# Editing a minibinder against a Bacteroidota steroid delta-isomerase

The surface our binder covers is a stretch of beta sheet and its adjoining loops, on a steroid delta-isomerase from Bacteroidota. Isoleucines and aromatic rings fill the middle, with charged and polar side chains around the rim. Across it lie the first two helices of a 94-residue minibinder.

The target: MRKRLLPIVLLALFGLTKVSAQTSKTPEQLAQAQLDAYNARNIDAFLEPYSDSVEIYMFPGKLMSKGKEAMRKEYGSMFQQVPNLHCTLVNRIVEGNTVIDHESVSGFGPQPLKAIAIYTIQKGKISKVYFIQ

The starting binder: SAEDSLYKFNVMVLSMFVRFLREYGEGFNLAEKREFVEMYRRFARYVEKLLEEAEEGDESEGLQELKEFLESEEFQELEETAEEWEEEIEEAEQ

This is the structural model for those sequences.
């Protein structure tokens, strides 16, 4: 009697169960993760929530930088040069794939810098940031 | 309260849309108008849901400020301009 050597059991074991075990971060979780990393001045953790092709704008449409490598240079330098850098989250709005953070950033001088950051999430990563000052 | 602070932040965000419209709107090209309107409409939907969820009899100062802002001339100008730009964008893309 020939036994089937076809490992049908092996195929069933490699189904899409991996997707369910890997929780996708919500837009708010992605925004919070980069904020936490910013306050730790941890450049690798800071960049992880971002898309490789992320675009950063001054609202409504002035492109300021594009891609993680530009962000690594700019934020990496700031993290090294501003030892008391701290971003306080004053308030947050979450709507669908958009997060709007009211920020107060200290470490640059005697007065904190106030800003609004708008994060747009696509495909589980932050794809665009708009700053309003 | 946390709810009161959130309502006031919504007024702040709406006010910033009005400010940018008044200061820079005449200089916006079509792409800038599209970005402005898309963001405004996402935020406007959030405000609508926030007001729908507001409890009857909520007496918070922030909720009153938000409702008053939505009746203001500045806000009506913002809404009218967004509608005009939506038509302009649609015509350009036909």
């Amino acid at each position: 009697m020939r036994k089937r050597l076809l490992p049908i059991v092996l195929l069933a074991l490699f189904g899409l169960t991996k997707v369910s075990a890997q929780t996708s971060k919500t837009p708010e979780q992605l925004a919070q993760a980069q904020l936490d990393a910013y306050n730790a001045r941890n450049i690798d953790a800071f960049l992880e929530p971002y898309s490789d092709s992320v675009e950063i704008y001054m609202f409504p449409g002035k492109l300021m930088s594009k891609g993680k490598e530009a962000m690594r240079k700019e934020y990496g330098s700031m993290f090294q040069q501003v030892p008391n850098l701290h971003c306080t989250l004053v308030n947050r709005i979450v709507e669908g794939n958009t997060v709007i953070d009211h920020e107060s950033v200290s470490g640059f001088g005697p007065q904190p810098l106030k800003a609004i950051a708008i994060y747009t999430i696509q495909k589980g990563k932050i794809s665009k940031v708009y700053f309003i000052q | 309260s946390a709810e009161d602070s959130l309502y006031k932040f919504n007024v702040m965000v709406l006010s910033m849309f009005v400010r940018f419209l008044r200061e820079y709107g005449e200089g916006f090209n079509l792409a800038e108008k599209r970005e402005f309107v898309e963001m405004y409409r996402r935020f406007a939907r959030y405000v609508e849901k926030l007001l729908e969820e507001a409890e009857e009899g909520d007496e918070s100062e922030g909720l009153q400020e938000l409702k008053e802002f939505l009746e203001s001339e500045e806000f009506q100008e913002l809404e009218e301009t967004a509608e005009e730009w939506e038509e302009e964008i649609e015509e350009a893309e036909q």

Every structure and binding outcome here is computed, and none has been measured. Each mutant is made from, and compared with, the best design so far, which we will call the parent sequence. Edits are always in the binder.

## F17L+F36L+M39N+Y46K

We begin with edits on both helices. The binder's F17 and F36 rest against target F59, M39 touches target F59, I118 and Y130, and Y46 lies on target I93 and E95.

This mutant ranks far worse, and it cannot be placed reliably on the target. Shrinking two rings and adding polar groups probably undermines the hydrophobic face, though we cannot single out one edit.

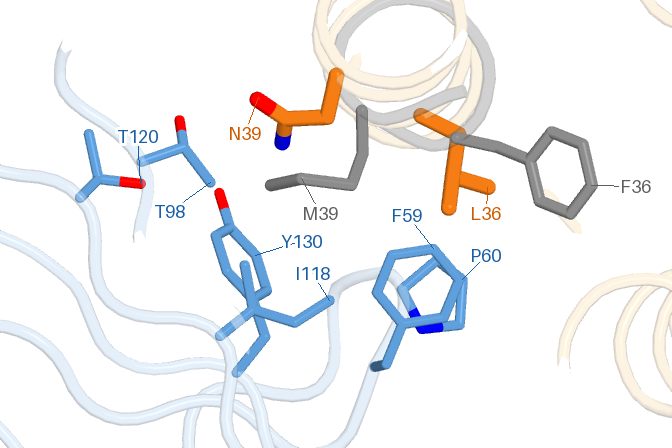
M39N and F36L, overlaid on the parent's pose near target F59, I118 and Y130, with old side chains gray, new ones orange and target residues blue. Each close-up shows one of several predicted models, with close polar atoms joined by dashes; the text counts only contacts that most of the models share.

## M16A+F20A+F43W+E83K

On helix 1, M16 touches target I116 and I132, and F20 touches target F59 and I132. On helix 2, F43 meets target I93, while E83 on helix 4 has no consistent partner.

The combination is predicted to be harmful. No dependable arrangement of the complex emerges, so lost packing from the alanines and crowding by tryptophan are only possibilities.

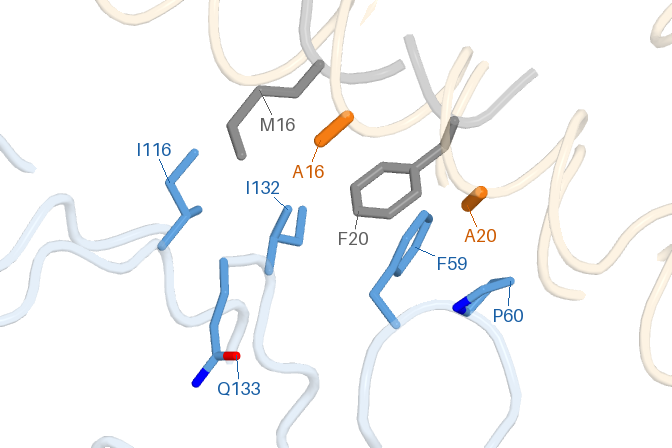
F20A and M16A beside target F59, I116 and I132.

## M39I

Now consider M39 alone, the flexible side chain on helix 2 that reaches target F59, I118 and Y130.

Isoleucine is far superior by the score, and M39I enters the parent sequence. I39 sits against target I118 and Y130, while the binder's R45 gains target E95 and its F9 loses target R92. A shorter, branched hydrocarbon may fit this patch with less flexibility to give up.

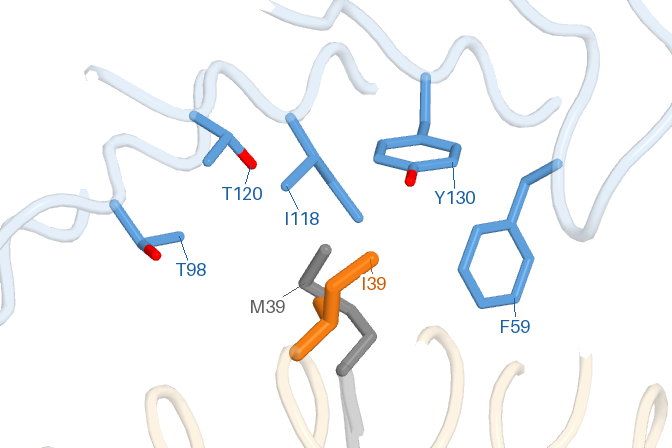
M39I among target F59, I118 and Y130.

## Y46F

Further along helix 2, Y46 lies across target I93 and E95. Phenylalanine removes just its hydroxyl.

The ranking is essentially unchanged, so the parent sequence stays. The new ring keeps both partners, suggesting that the hydroxyl contributes little.

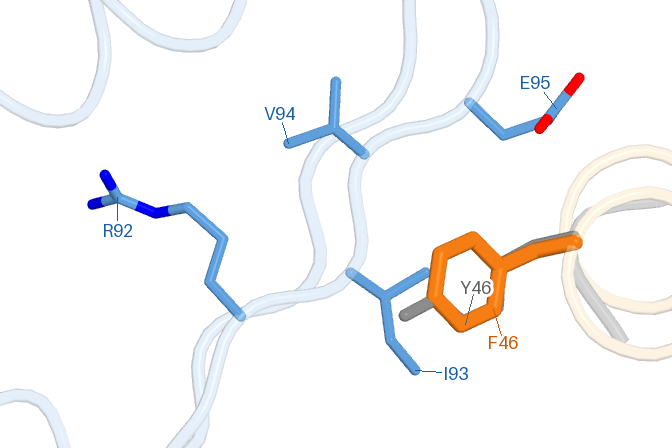
Y46F next to target I93 and E95.

## L6Q+N10F+M12H+E35Q

The binder's L6 grazes target N91, R92 and I93, and N10 grazes that same isoleucine. M12 rests on target H102 and I116. E35 forms a salt bridge with target K128 and a hydrogen bond with target Y130.

Together these edits are predicted to impair binding severely, and the model settles on no trustworthy placement. Polar histidine may be a poor substitute for methionine beside the hydrophobic patch, but any of the four could contribute.

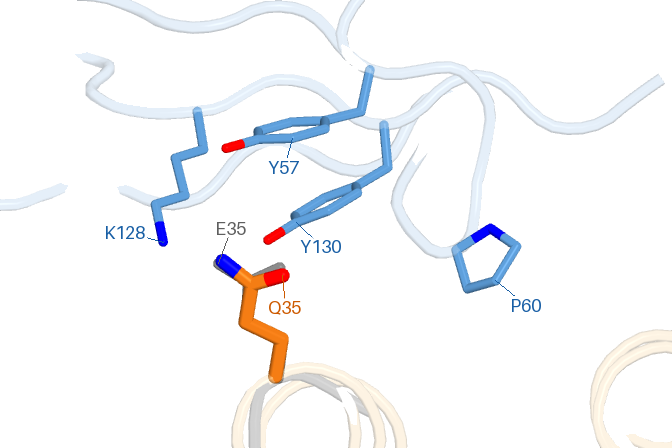
E35Q, overlaid on the parent's pose near target K128 and Y130.

## I39N

Back at position 39, the isoleucine touching target I118 and Y130 becomes asparagine, similar in size but polar.

The mutant is far inferior by the score, with no reliable complex to inspect. Methionine and isoleucine are both nonpolar, whereas an amide buried here would probably shed water without finding replacement hydrogen bonds. That cost may also have affected our first mutant.

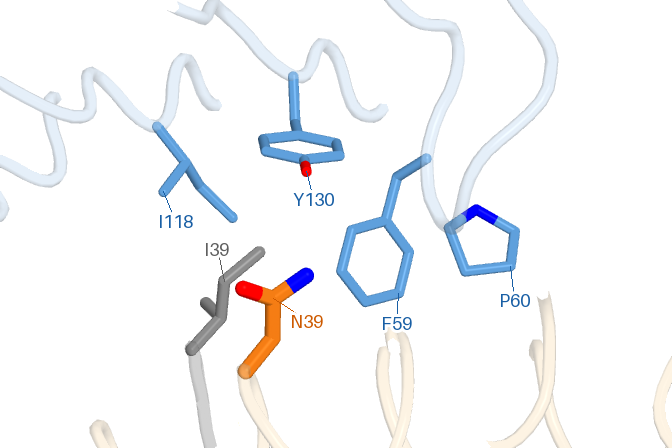
I39N with target F59, I118 and Y130.

## E38R

Next door, E38 makes no lasting contact with the target. Arginine reverses its charge and extends its reach.

This edit is predicted to improve binding greatly, and it joins M39I in the parent sequence. R38 lies against target T120 and hydrogen-bonds to it, while the binder's R42 picks up target E95. Reaching the rim may be the benefit, and a more positive helix may also suit that acidic target residue.

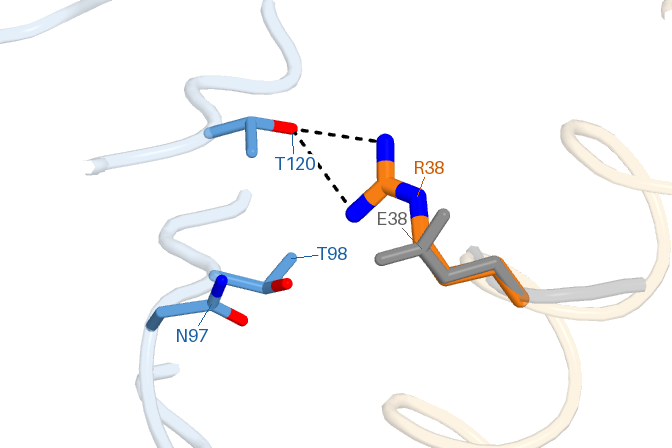
E38R near target N97, T98 and T120.

## M16W

In the current parent sequence, M16 on helix 1 touches target I132. Tryptophan puts a broad, rigid ring system there.

The mutant ranks far worse. W16 keeps target I132 and adds target Q133, but the binder's R42 loses target E95. Perhaps the bulk disturbs how both helices sit, showing why an added local contact need not help the whole interface.

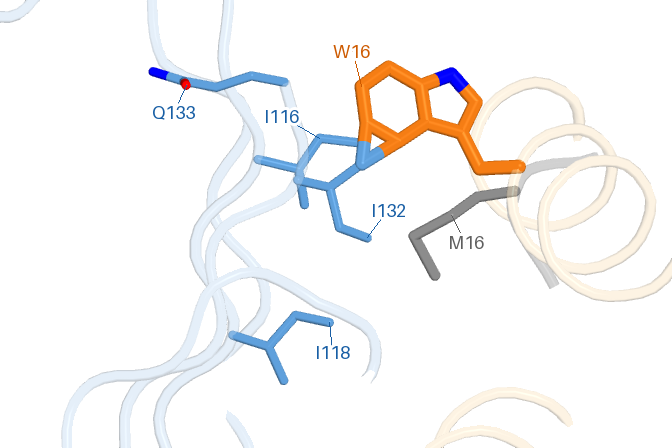
M16W alongside target I116, I132 and Q133.

## K67R

Over on helix 3, K67 has no regular target partner, and arginine preserves its charge.

The edit is predicted to be harmless, without a gain, and is not kept. R67 also stays clear of the target. A hydrogen bond from binder R42 to target N97 disappears, which the local contacts do not explain.

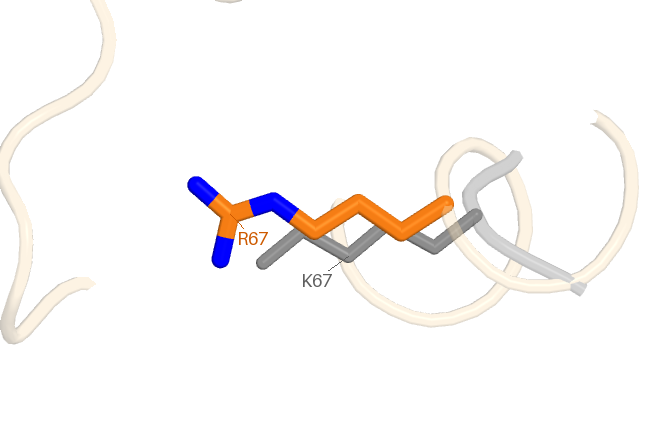
K67R, with no target residue close enough to draw.

## M16A+F20V+Y46F+K67R

Here two side chains shrink: M16, which touches target I132, and F20, which touches target F59, P60 and I132. They come with edits to Y46, on target I93 and E95, and K67, away from the interface.

This mutant ranks better, and all four edits pass into the parent sequence. A16 still meets target I132, V20 keeps only target F59, F46 retains its partners, and R67 has none. The binder's R19 gains a hydrogen bond to the backbone of target Q133, F9 trades target I116 for R92, and F36 adds target P60. Hydrogen bonds from the S5 side chain to target N91 and from R38 to target T120 are lost.

Since Y46F and K67R were each neutral alone, the smaller side chains may be letting helix 1 settle differently, although no mutant isolates that effect.

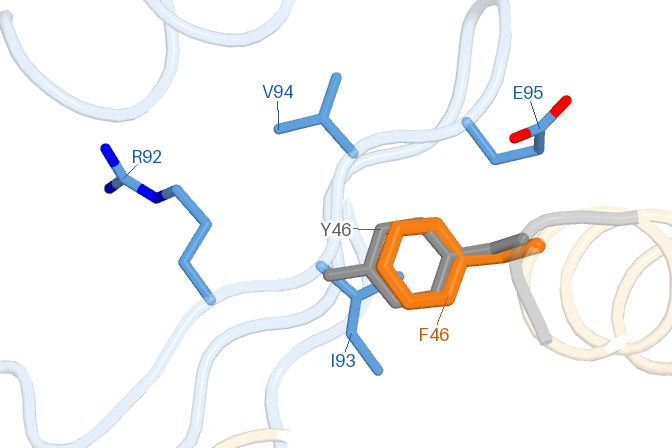
Y46F beside target R92, I93, V94 and E95.

## L6G+F28Y+R38M+R42K

L6 brushes target N91, R92 and I93, and the binder's loop residue F28 rests on target P60. R38 now hydrogen-bonds to target Y130, close to the likewise positive target K128, and R42 lies along target E95 and T98.

The set is inferior by the score. G6 only skims target N91, Y28 keeps target P60, and M38 merely grazes target Y130. K42 hydrogen-bonds to target N97 and binder E35 gains target P60, but binder R45 and K49 no longer lie against target E95. Weaker engagement of the rim is a plausible cause, as is glycine loosening helix 1.

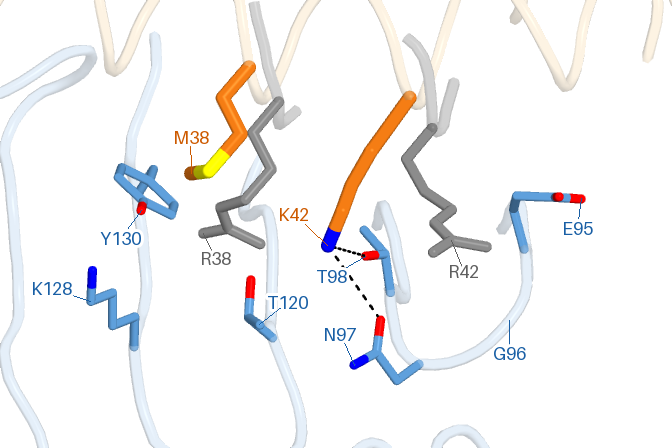
R42K and R38M near target E95, N97, T98 and Y130.

## V20A

V20 touches target F59, and alanine trims it further.

The two designs rank about level, so valine stays. A20 contacts target F59 and P60. Among other shifts, binder S5 regains its hydrogen bond to target N91 and binder V13 meets target I100, while R19 loses target Q133 and F36 loses target F59. These changes may cancel out.

Notice that alanines at both 16 and 20 are tolerated here. That casts suspicion on F43W or E83K in our second mutant, although its parent sequence was different.

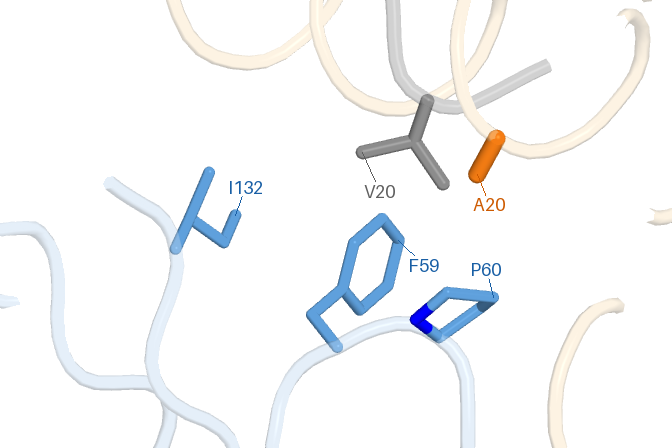
V20A with target F59, P60 and I132.

## F28I

In the binder's loop, the F28 ring lying on target P60 becomes isoleucine.

Predicted binding hardly moves, and the edit is left behind. I28 only brushes that proline, binder F36 loses it, and R38 loses its hydrogen bond to target Y130. However, binder V20 and Y24 now reach the proline and E32 meets target G61, so neighbors seem able to compensate.

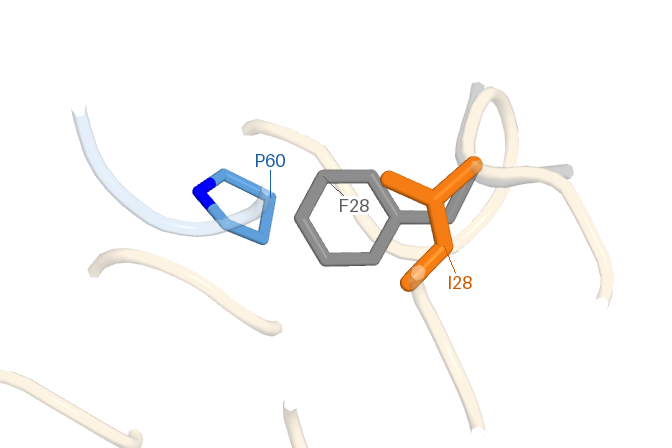
F28I beside target P60.

## F46H

F46 covers target I93 and E95. Histidine offers a smaller, more polar ring.

By the score this is a tie, and the parent sequence keeps phenylalanine. H46 touches the same pair. With three different rings performing alike, a flat shape may be enough here.

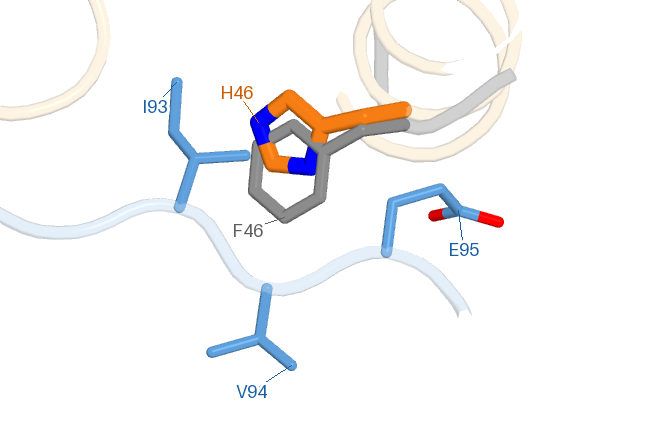
F46H near target I93, V94 and E95.

## E35Q

This time E35 changes alone, giving up the charge on a side chain that pairs with target K128 and hydrogen-bonds to target Y130.

The edit is predicted to be neutral and is not adopted. Q35 loses the salt bridge but keeps the hydrogen bond, adds another to the backbone of target P60, and nestles against both partners. These contacts probably compensate, which suggests that the earlier mutant containing E35Q suffered from its helix 1 edits.

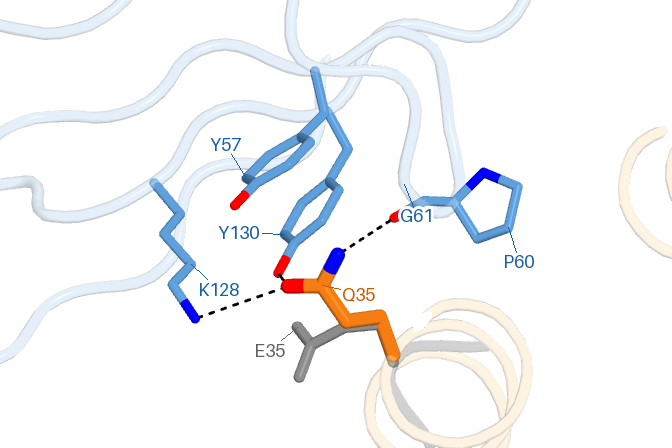
E35Q among target P60, K128 and Y130.

## E32L

E32, on helix 2, makes glancing contact with target P60 and G61. Leucine replaces its acid group with hydrocarbon.

The mutant ranks about the same, leaving the parent sequence in place. L32 sits against both residues and binder E35 leans on target Y130, while binder F36 loses target P60. Packing around this loop appears to be redistributed with little net benefit.

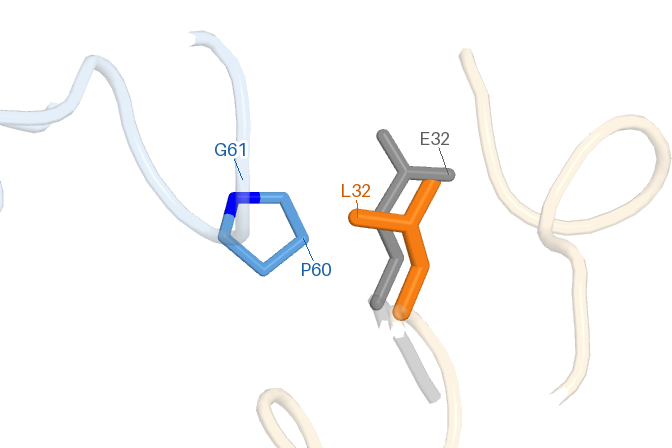
E32L next to target P60 and G61.

## M16A+F20V+E38R+M39I+Y46F+K67R

These edits make up the best design overall, which ranks far better than the start and has a confidently predicted interface.

Its sequence: SAEDSLYKFNVMVLSAFVRVLREYGEGFNLAEKREFVRIYRRFARFVEKLLEEAEEGDESEGLQELREFLESEEFQELEETAEEWEEEIEEAEQ

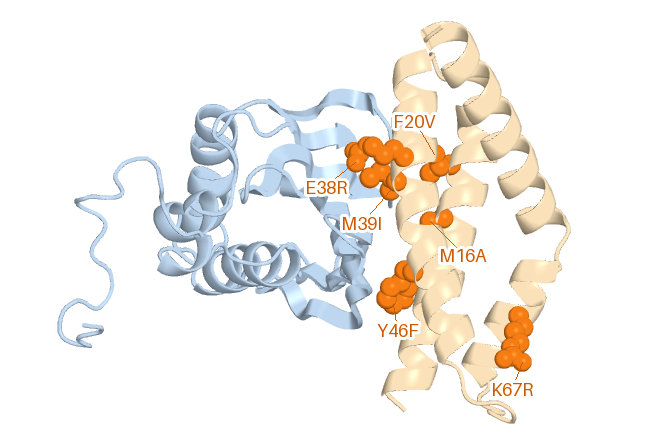
The whole complex, with the target pale blue, the binder pale orange and side chains that differ from the start as orange spheres.

So what does this target want? The predictions favor a hydrophobic center, with isoleucine at binder position 39 against target F59, I118 and Y130. Around it, binder F9 and F43 cover target I93 and I100, M12 meets target H102, and F17 and F36 meet target F59, though none of these five was edited alone.

At the rim, they favor arginine at binder position 38, and the best design keeps R42, R45 and K49 around target E95. Small side chains suffice at binder positions 16 and 20, any of the rings tried serves at 46, and either glutamate or glutamine supplies the hydrogen bond at 35. Positions 28 and 32 show some latitude. The clearest things to avoid, for predicted binding, are a polar amide at 39 and tryptophan's bulk at 16.